# A nanobody against a PqqD family protein

The target was a PqqD family protein from a Gemmatimonadales bacterium, or possibly one domain of it. The binding site covered a set of strands, their connecting loops and the neighbouring helices.

Target sequence: MSIRYRRNPDIEGSPMLEEMILLNPSSKQFCVLNETSSVLWDRLANPCTVDELADELCKSFEGADLATAKQDVERVLDEFQRLELVAEAP

Starting nanobody sequence: QVQLQESGGGLVQAGGSLRLSCAGSGRSGEFPVQAWFRQAPGKEREFVSSINTSSGSEVYRDSVKGRFTIARDNAANAVYLQMNSLKPEDTAVYYCAASEGIFGDSYWGQGTQVTVSS

All structures and binding outcomes here are predictions from a model, and none was measured. Nanobody residues are numbered sequentially, not by an antibody scheme.

At the start, the binder's framework residues Phe37 and Trp108, with Ala97, Ser99 and Ser106 of CDR3, surrounded the target's Phe30. CDR2 lay by the target's Met16 and Glu19, while the tip of CDR3 reached the helix carrying the target's Glu79. Each mutant was made from the best design so far, the incumbent, and compared with it.

## CDR2 and its companion loop, CDR3

The first mutant combined S55T in CDR2 with E100K in CDR3, and it was predicted to weaken binding. Neither original residue had a steady contact with the target, and the mutant could not be placed confidently, so the contacts offered no explanation. The starting design remained the incumbent.

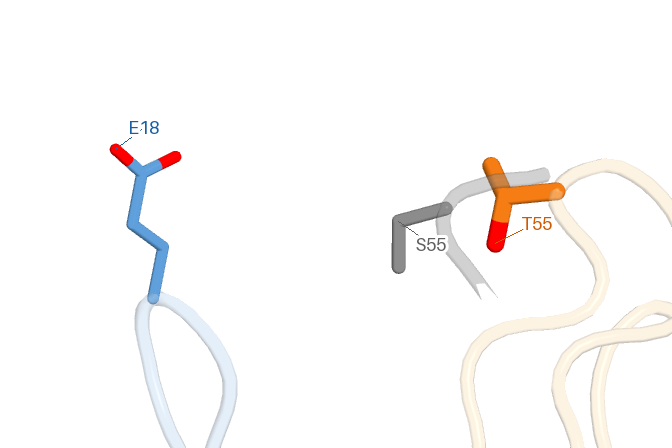
S55T is shown near the target's Glu18, with the old side chain in gray, the new one in orange and target residues in blue. In every panel, a dashed line is a polar contact in that particular model; the description keeps to bonds found in a majority of the models.

With N52K and S57Y, both in CDR2, the modelled interaction got stronger. The binder's Asn52 had hydrogen-bonded to the target's Glu19, whereas lysine formed a salt bridge with it and packed against Met16. At binder position 57, serine had made no steady contact, but tyrosine lay against the target's Met16 and Leu17. Charge pairing and nonpolar burial could each have helped, and both edits were carried forward.

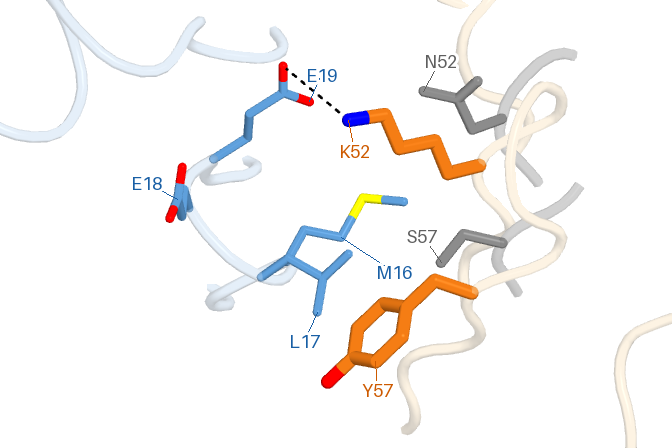
N52K and S57Y are shown with the target's Met16, Leu17, Glu18 and Glu19.

The mutant carrying Y57L and F103S was expected to be a weaker binder. Leucine still reached the target's Met16 and Leu17. In CDR3, however, Phe103 had rested on the target's Arg75, Val76 and Glu79, and serine only grazed Glu79 and Arg82. The binder's Glu44 also came near the target's like-charged Glu12. Lost helix packing was a plausible cause, though it was not isolated.

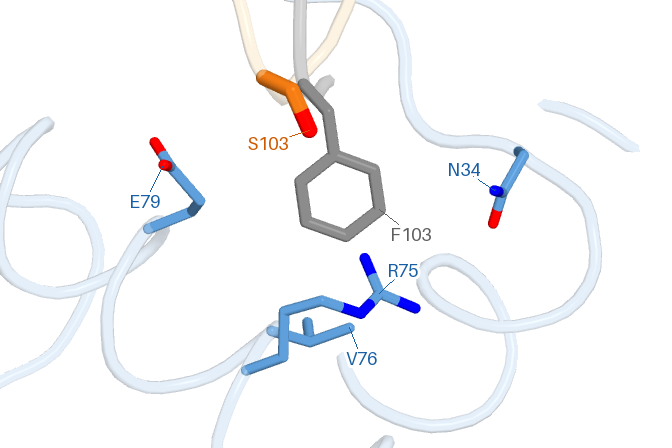
F103S is shown with the target's Asn34, Arg75, Val76 and Glu79.

Y57R, made alone, was predicted to weaken binding. Arginine kept tyrosine's contact with the target's Leu17 but lost the one with Met16. A flexible, charged side chain probably covered this nonpolar patch less well than the ring had.

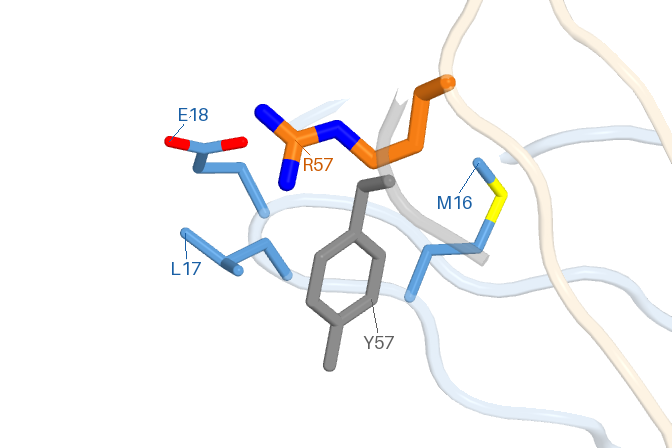
Y57R is shown beside the target's Met16, Leu17 and Glu18.

When S50L in CDR2 was paired with S106W in CDR3, the modelled interaction got much weaker, and no reliable pose emerged. The binder's Ser50 had only brushed the target's Met16 and Ile21, while Ser106 had packed on the target's Phe30 and hydrogen-bonded to its backbone. Larger side chains may have crowded the interface, but without a pose that remained a guess.

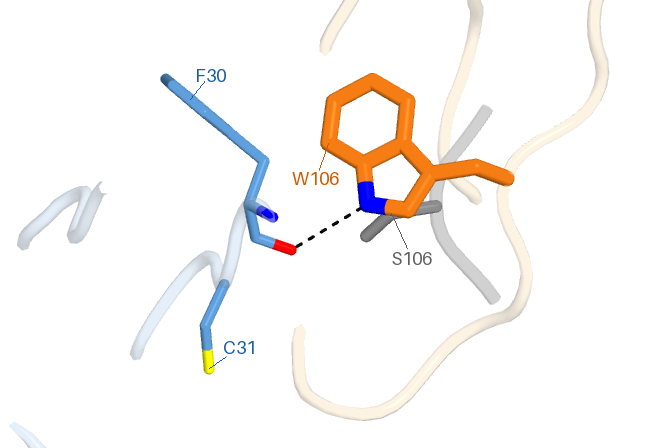
S106W is shown next to the target's Phe30 and Cys31.

Y57W together with G101N gave a mutant expected to be a weaker binder. Tryptophan covered the target's Met16 and Leu17 as tyrosine had. In CDR3, Gly101 had skimmed the target's Val32, and asparagine added only a faint touch on Cys31. The binder's Ile102 gained packing on the target's Cys31, while Phe103 lost Val76. These small shifts did not clearly explain the result.

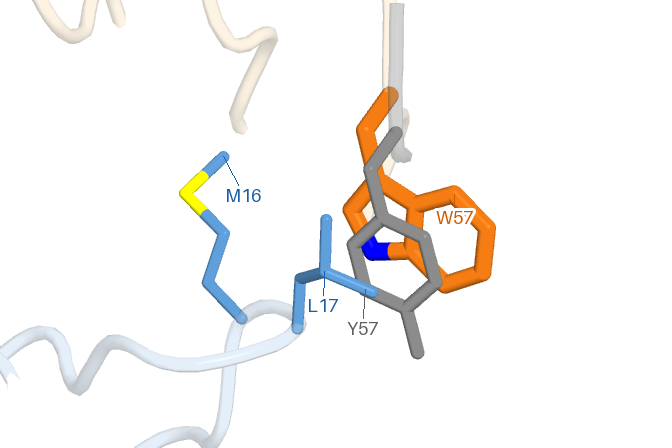
Y57W is shown with the target's Met16 and Leu17.

## The CDR3 tip, between strand and helix

I102R and F103S were jointly predicted to weaken binding. The binder's Ile102 had made a backbone-to-backbone hydrogen bond with the target's Val32 and packed on Leu33, Glu79 and Phe80. Arginine kept that bond and the Leu33 contact, lost Phe80, and added a hydrogen bond to the target's Ser37 and a salt bridge to Glu79. Serine at binder position 103 again gave up the helix packing. The new polar contacts, including bonds from the binder's Ser106 to the target's Gln29, apparently did not repay the lost burial.

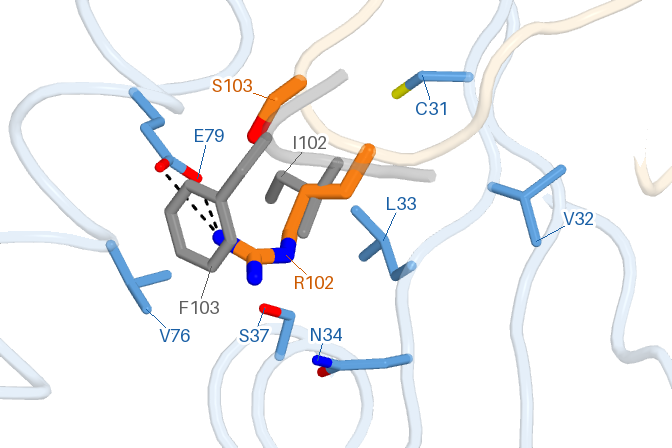
I102R and F103S are shown among the target's Val32, Leu33, Ser37, Val76 and Glu79.

The modelled interaction got far weaker with Y57F and F103I. The binder's Tyr57 had covered the target's Met16 and Leu17, and Phe103 had leaned on the helix, but the mutant had no trustworthy pose for comparison. Both replacements were hydrophobic, so hydrophobicity alone seemed insufficient. Which edit mattered was unclear.

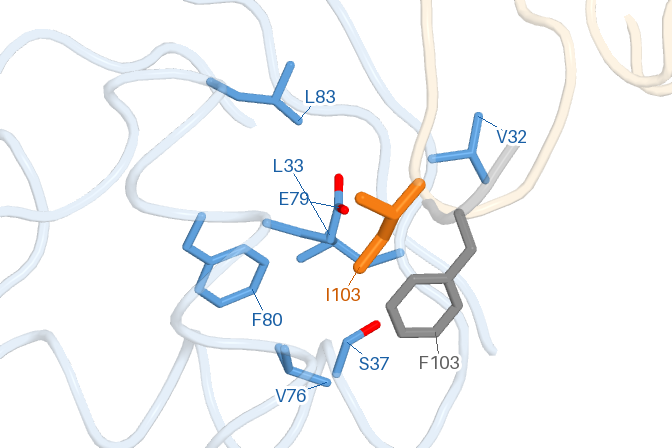
F103I is shown with the target's Val32, Leu33, Glu79, Phe80 and Leu83.

P32F in CDR1 and I102Y in CDR3 produced a mutant expected to be a stronger binder. The binder's Pro32 had lacked a steady contact, while phenylalanine packed on the target's Val32. Tyr102 left isoleucine's place by the helix, hydrogen-bonded to the target's Glu19 and packed on Glu19, Val32, Leu33 and Asn34.

The binder's Phe103 moved too, leaving the target's Arg75 and Val76, taking over the backbone bond to Val32 and packing on Leu33 and Ser37. The loop had in effect shifted by one residue, which probably let it cover more of the site. Both edits entered the incumbent.

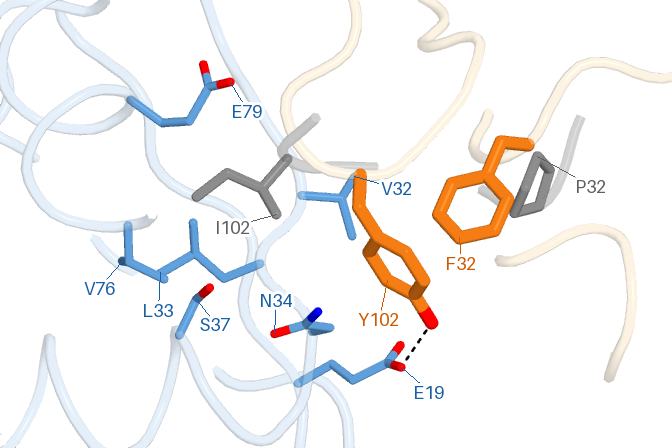
I102Y and P32F are shown with the target's Glu19, Val32, Leu33, Asn34 and Glu79.

Combining F32S with G101F was predicted to weaken binding greatly. Serine hardly reached the target's Val32, which the binder's Phe32 had covered, and the new ring at position 101 found no steady partner, losing even glycine's light touch on Val32. Elsewhere, the binder's Val33 gained the target's Met16 and Trp108 lost Gln29. Uncovering Val32 or straining the loop could each have been costly.

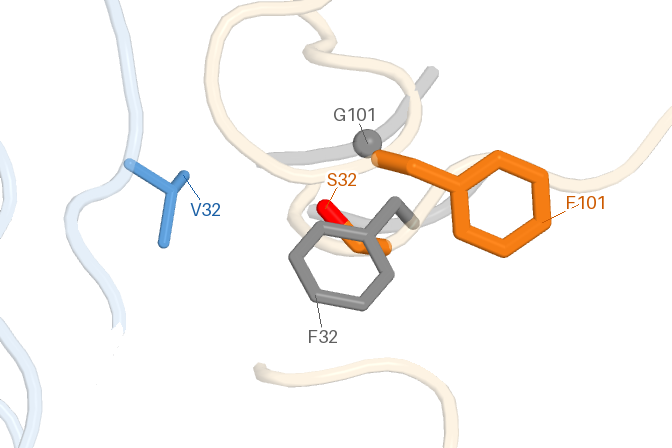
F32S and G101F are shown with the target's Val32.

The Y57K and Y102F mutant was expected to be a much weaker binder. Lysine lost the target's Met16 and scarcely met Leu17. Phenylalanine preserved the packing of the binder's Tyr102 but, lacking a hydroxyl, could not hydrogen-bond to the target's Glu19. The binder's Glu44, Lys52 and Trp108 also lost packing, although Arg45 gained the target's Leu23. Either edit could have driven the decline.

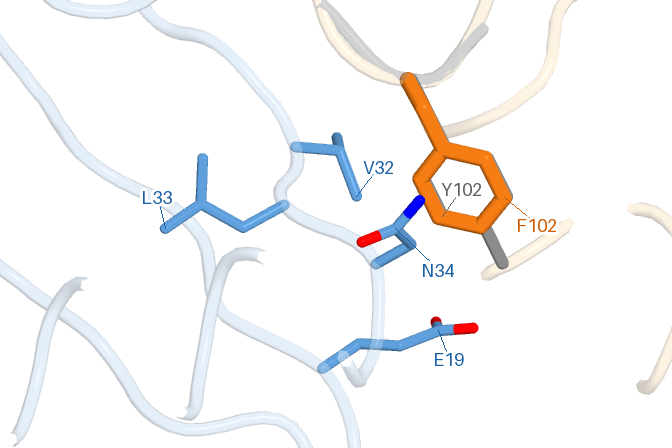
Y102F is shown with the target's Glu19, Val32, Leu33 and Asn34.

## The loops around the target's Phe30 and Val32

G101T left the modelled interaction about the same. Threonine lacked glycine's faint contact with the target's Val32, while the binder's Ser106 gained a backbone hydrogen bond to the target's Gln29. Position 101 seemed to contribute little directly, and the incumbent kept glycine.

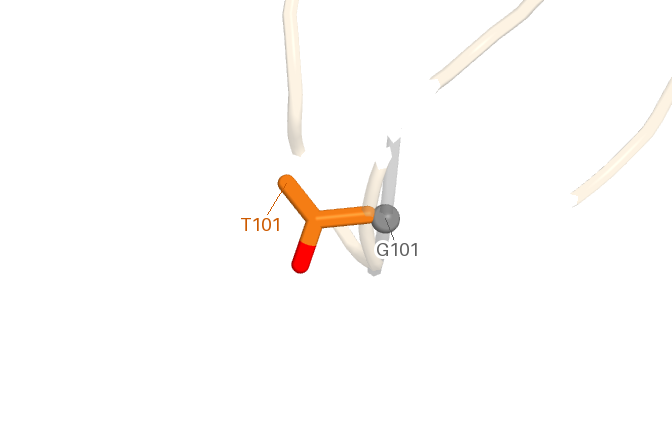
G101T is shown with no target residue close enough to draw.

G104S, also in CDR3, was predicted to strengthen binding. Glycine had grazed the target's Phe30, and serine only grazed Phe30 and Cys31. The binder's Ser106 gained the bond to the target's Gln29, but it had also done so with G101T, to no benefit. The contacts therefore explained little, though serine may have steadied the loop. The edit was kept.

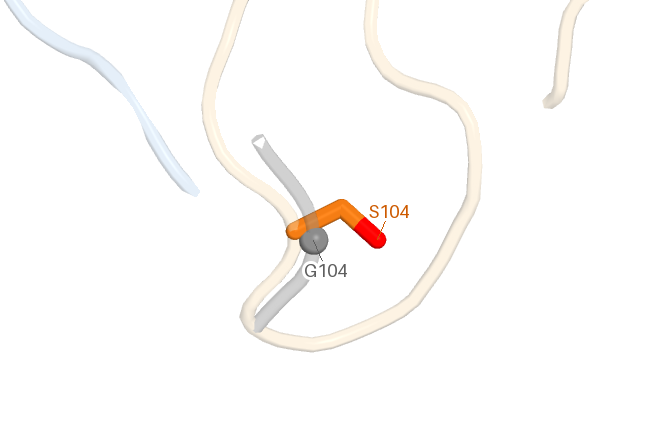
G104S is shown, with no target residue within drawing distance.

With S99V and F103L, the modelled interaction got stronger. Valine packed on the target's Phe30 as serine had, but offered the ring a more nonpolar surface. Leucine retained phenylalanine's backbone bonds to the target's Val32 and Arg82 and its packing on Leu33, Glu79 and Phe80, while trading Ser37 for Leu83. The binder's Phe47 also gained packing on the target's Ile21. A closer hydrophobic fit at either position could have been responsible, and both edits were carried forward.

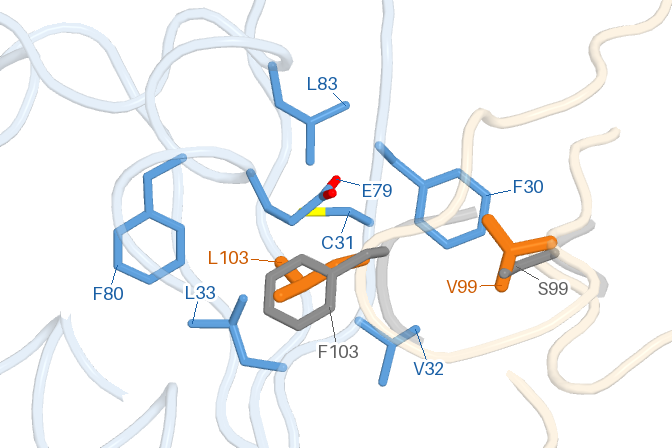
F103L and S99V are shown with the target's Phe30, Val32, Leu33, Glu79, Phe80 and Leu83.

V99I plus S104D was expected to make a weaker binder. Isoleucine added the target's Cys31 to valine's contact with Phe30. Aspartate stayed lightly against the target's Phe30 and Cys31, but lost serine's slight contact with Arg82 and formed no salt bridge. Crowding or an unpaired charge were possible causes that the contacts could not settle.

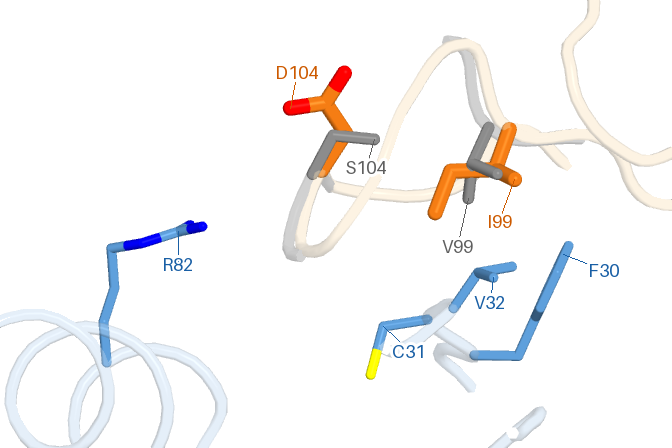
V99I and S104D are shown near the target's Phe30, Cys31, Val32 and Arg82.

Y57L and L103A were together predicted to weaken binding. Leucine at binder position 57 again maintained contact with the target's Met16 and Leu17. Alanine kept both backbone bonds of the binder's Leu103 but lost its packing on the target's Leu33, Glu79, Phe80 and Leu83. An emptied pocket was the likelier explanation, although Y57L was never tested alone.

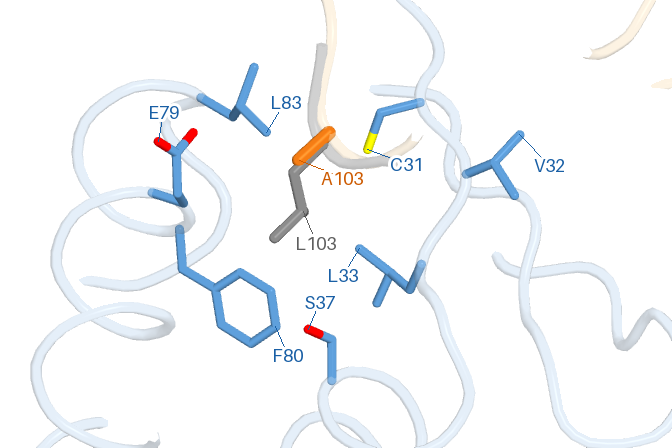
L103A is shown with the target's Leu33, Glu79, Phe80 and Leu83.

F31L in CDR1 was predicted to leave binding essentially unchanged. Neither side chain made steady contact with the target, consistent with a position outside the interface. The incumbent retained phenylalanine.

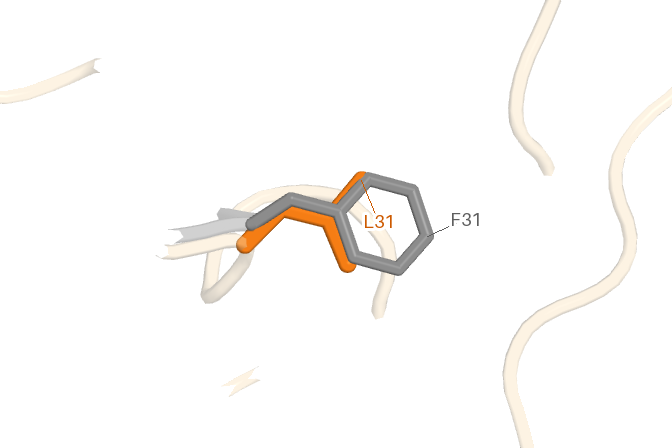
F31L is shown without target residues, as none lies near enough.

When A97V accompanied Y102F in CDR3, the modelled interaction got much weaker. Valine packed on the target's Phe30 as alanine had, and phenylalanine again kept tyrosine's packing without its hydrogen bond to the target's Glu19. The binder's Val33 gained the target's Met16, while Phe47 lost Ser14. Both mutants containing Y102F had fared very poorly, which pointed to the hydroxyl, but each carried another edit.

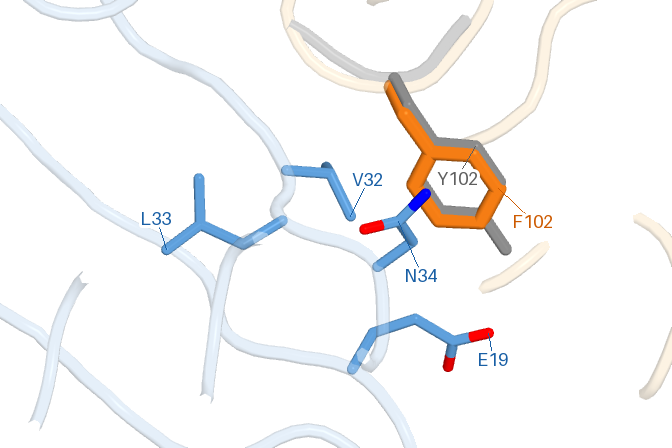
Y102F is shown amid the target's Glu19, Val32, Leu33 and Asn34.

## The whole interface

The best design was the incumbent established by S99V and F103L, which also carried P32F, N52K, S57Y, I102Y and G104S. It was expected to be a far stronger binder than the start, and its interface was modelled with confidence.

Final nanobody sequence: QVQLQESGGGLVQAGGSLRLSCAGSGRSGEFFVQAWFRQAPGKEREFVSSIKTSSGYEVYRDSVKGRFTIARDNAANAVYLQMNSLKPEDTAVYYCAAVEGYLSDSYWGQGTQVTVSS

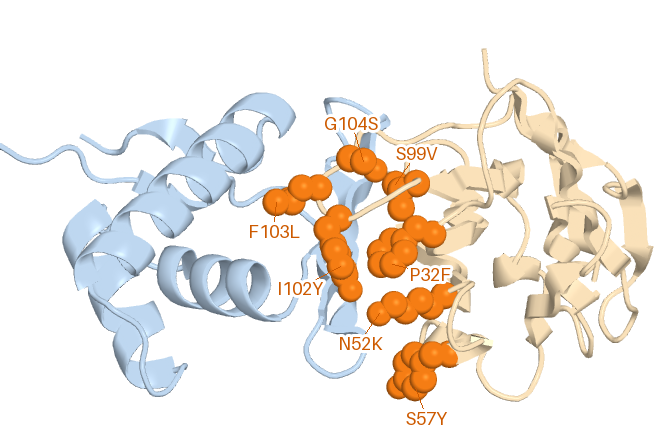
The final complex is shown with the target in pale blue, the binder in pale orange and side chains that differ from the start as orange spheres.

## What this target wants from a binder

The predictions favored nonpolar cover for the target's Phe30, supplied by the binder's Val33, Ala35, Phe37, Ala97, Val99 and Trp108, with a small Ser106 bonding to its backbone. They favored leucine at binder position 103, filling the pocket formed by the target's Leu33, Phe80 and Leu83 while pairing backbones with Val32. The binder's Phe32 covered that valine, and Tyr57 covered the target's Met16 and Leu17.

Polar groups were favored where they had partners: the binder's Lys52 and the Tyr102 hydroxyl both engaged the target's Glu19, and the binder's Asp105 paired with the target's Arg82. Serine was preferred to glycine at binder position 104, for unclear reasons.

The predictions argued against a positive charge at binder position 57, small side chains at 32 or 103, loss of the hydroxyl at 102, and added bulk at 50 or 106. Of these warnings, only arginine at 57 was tested alone, so the rest remained inferences from paired edits.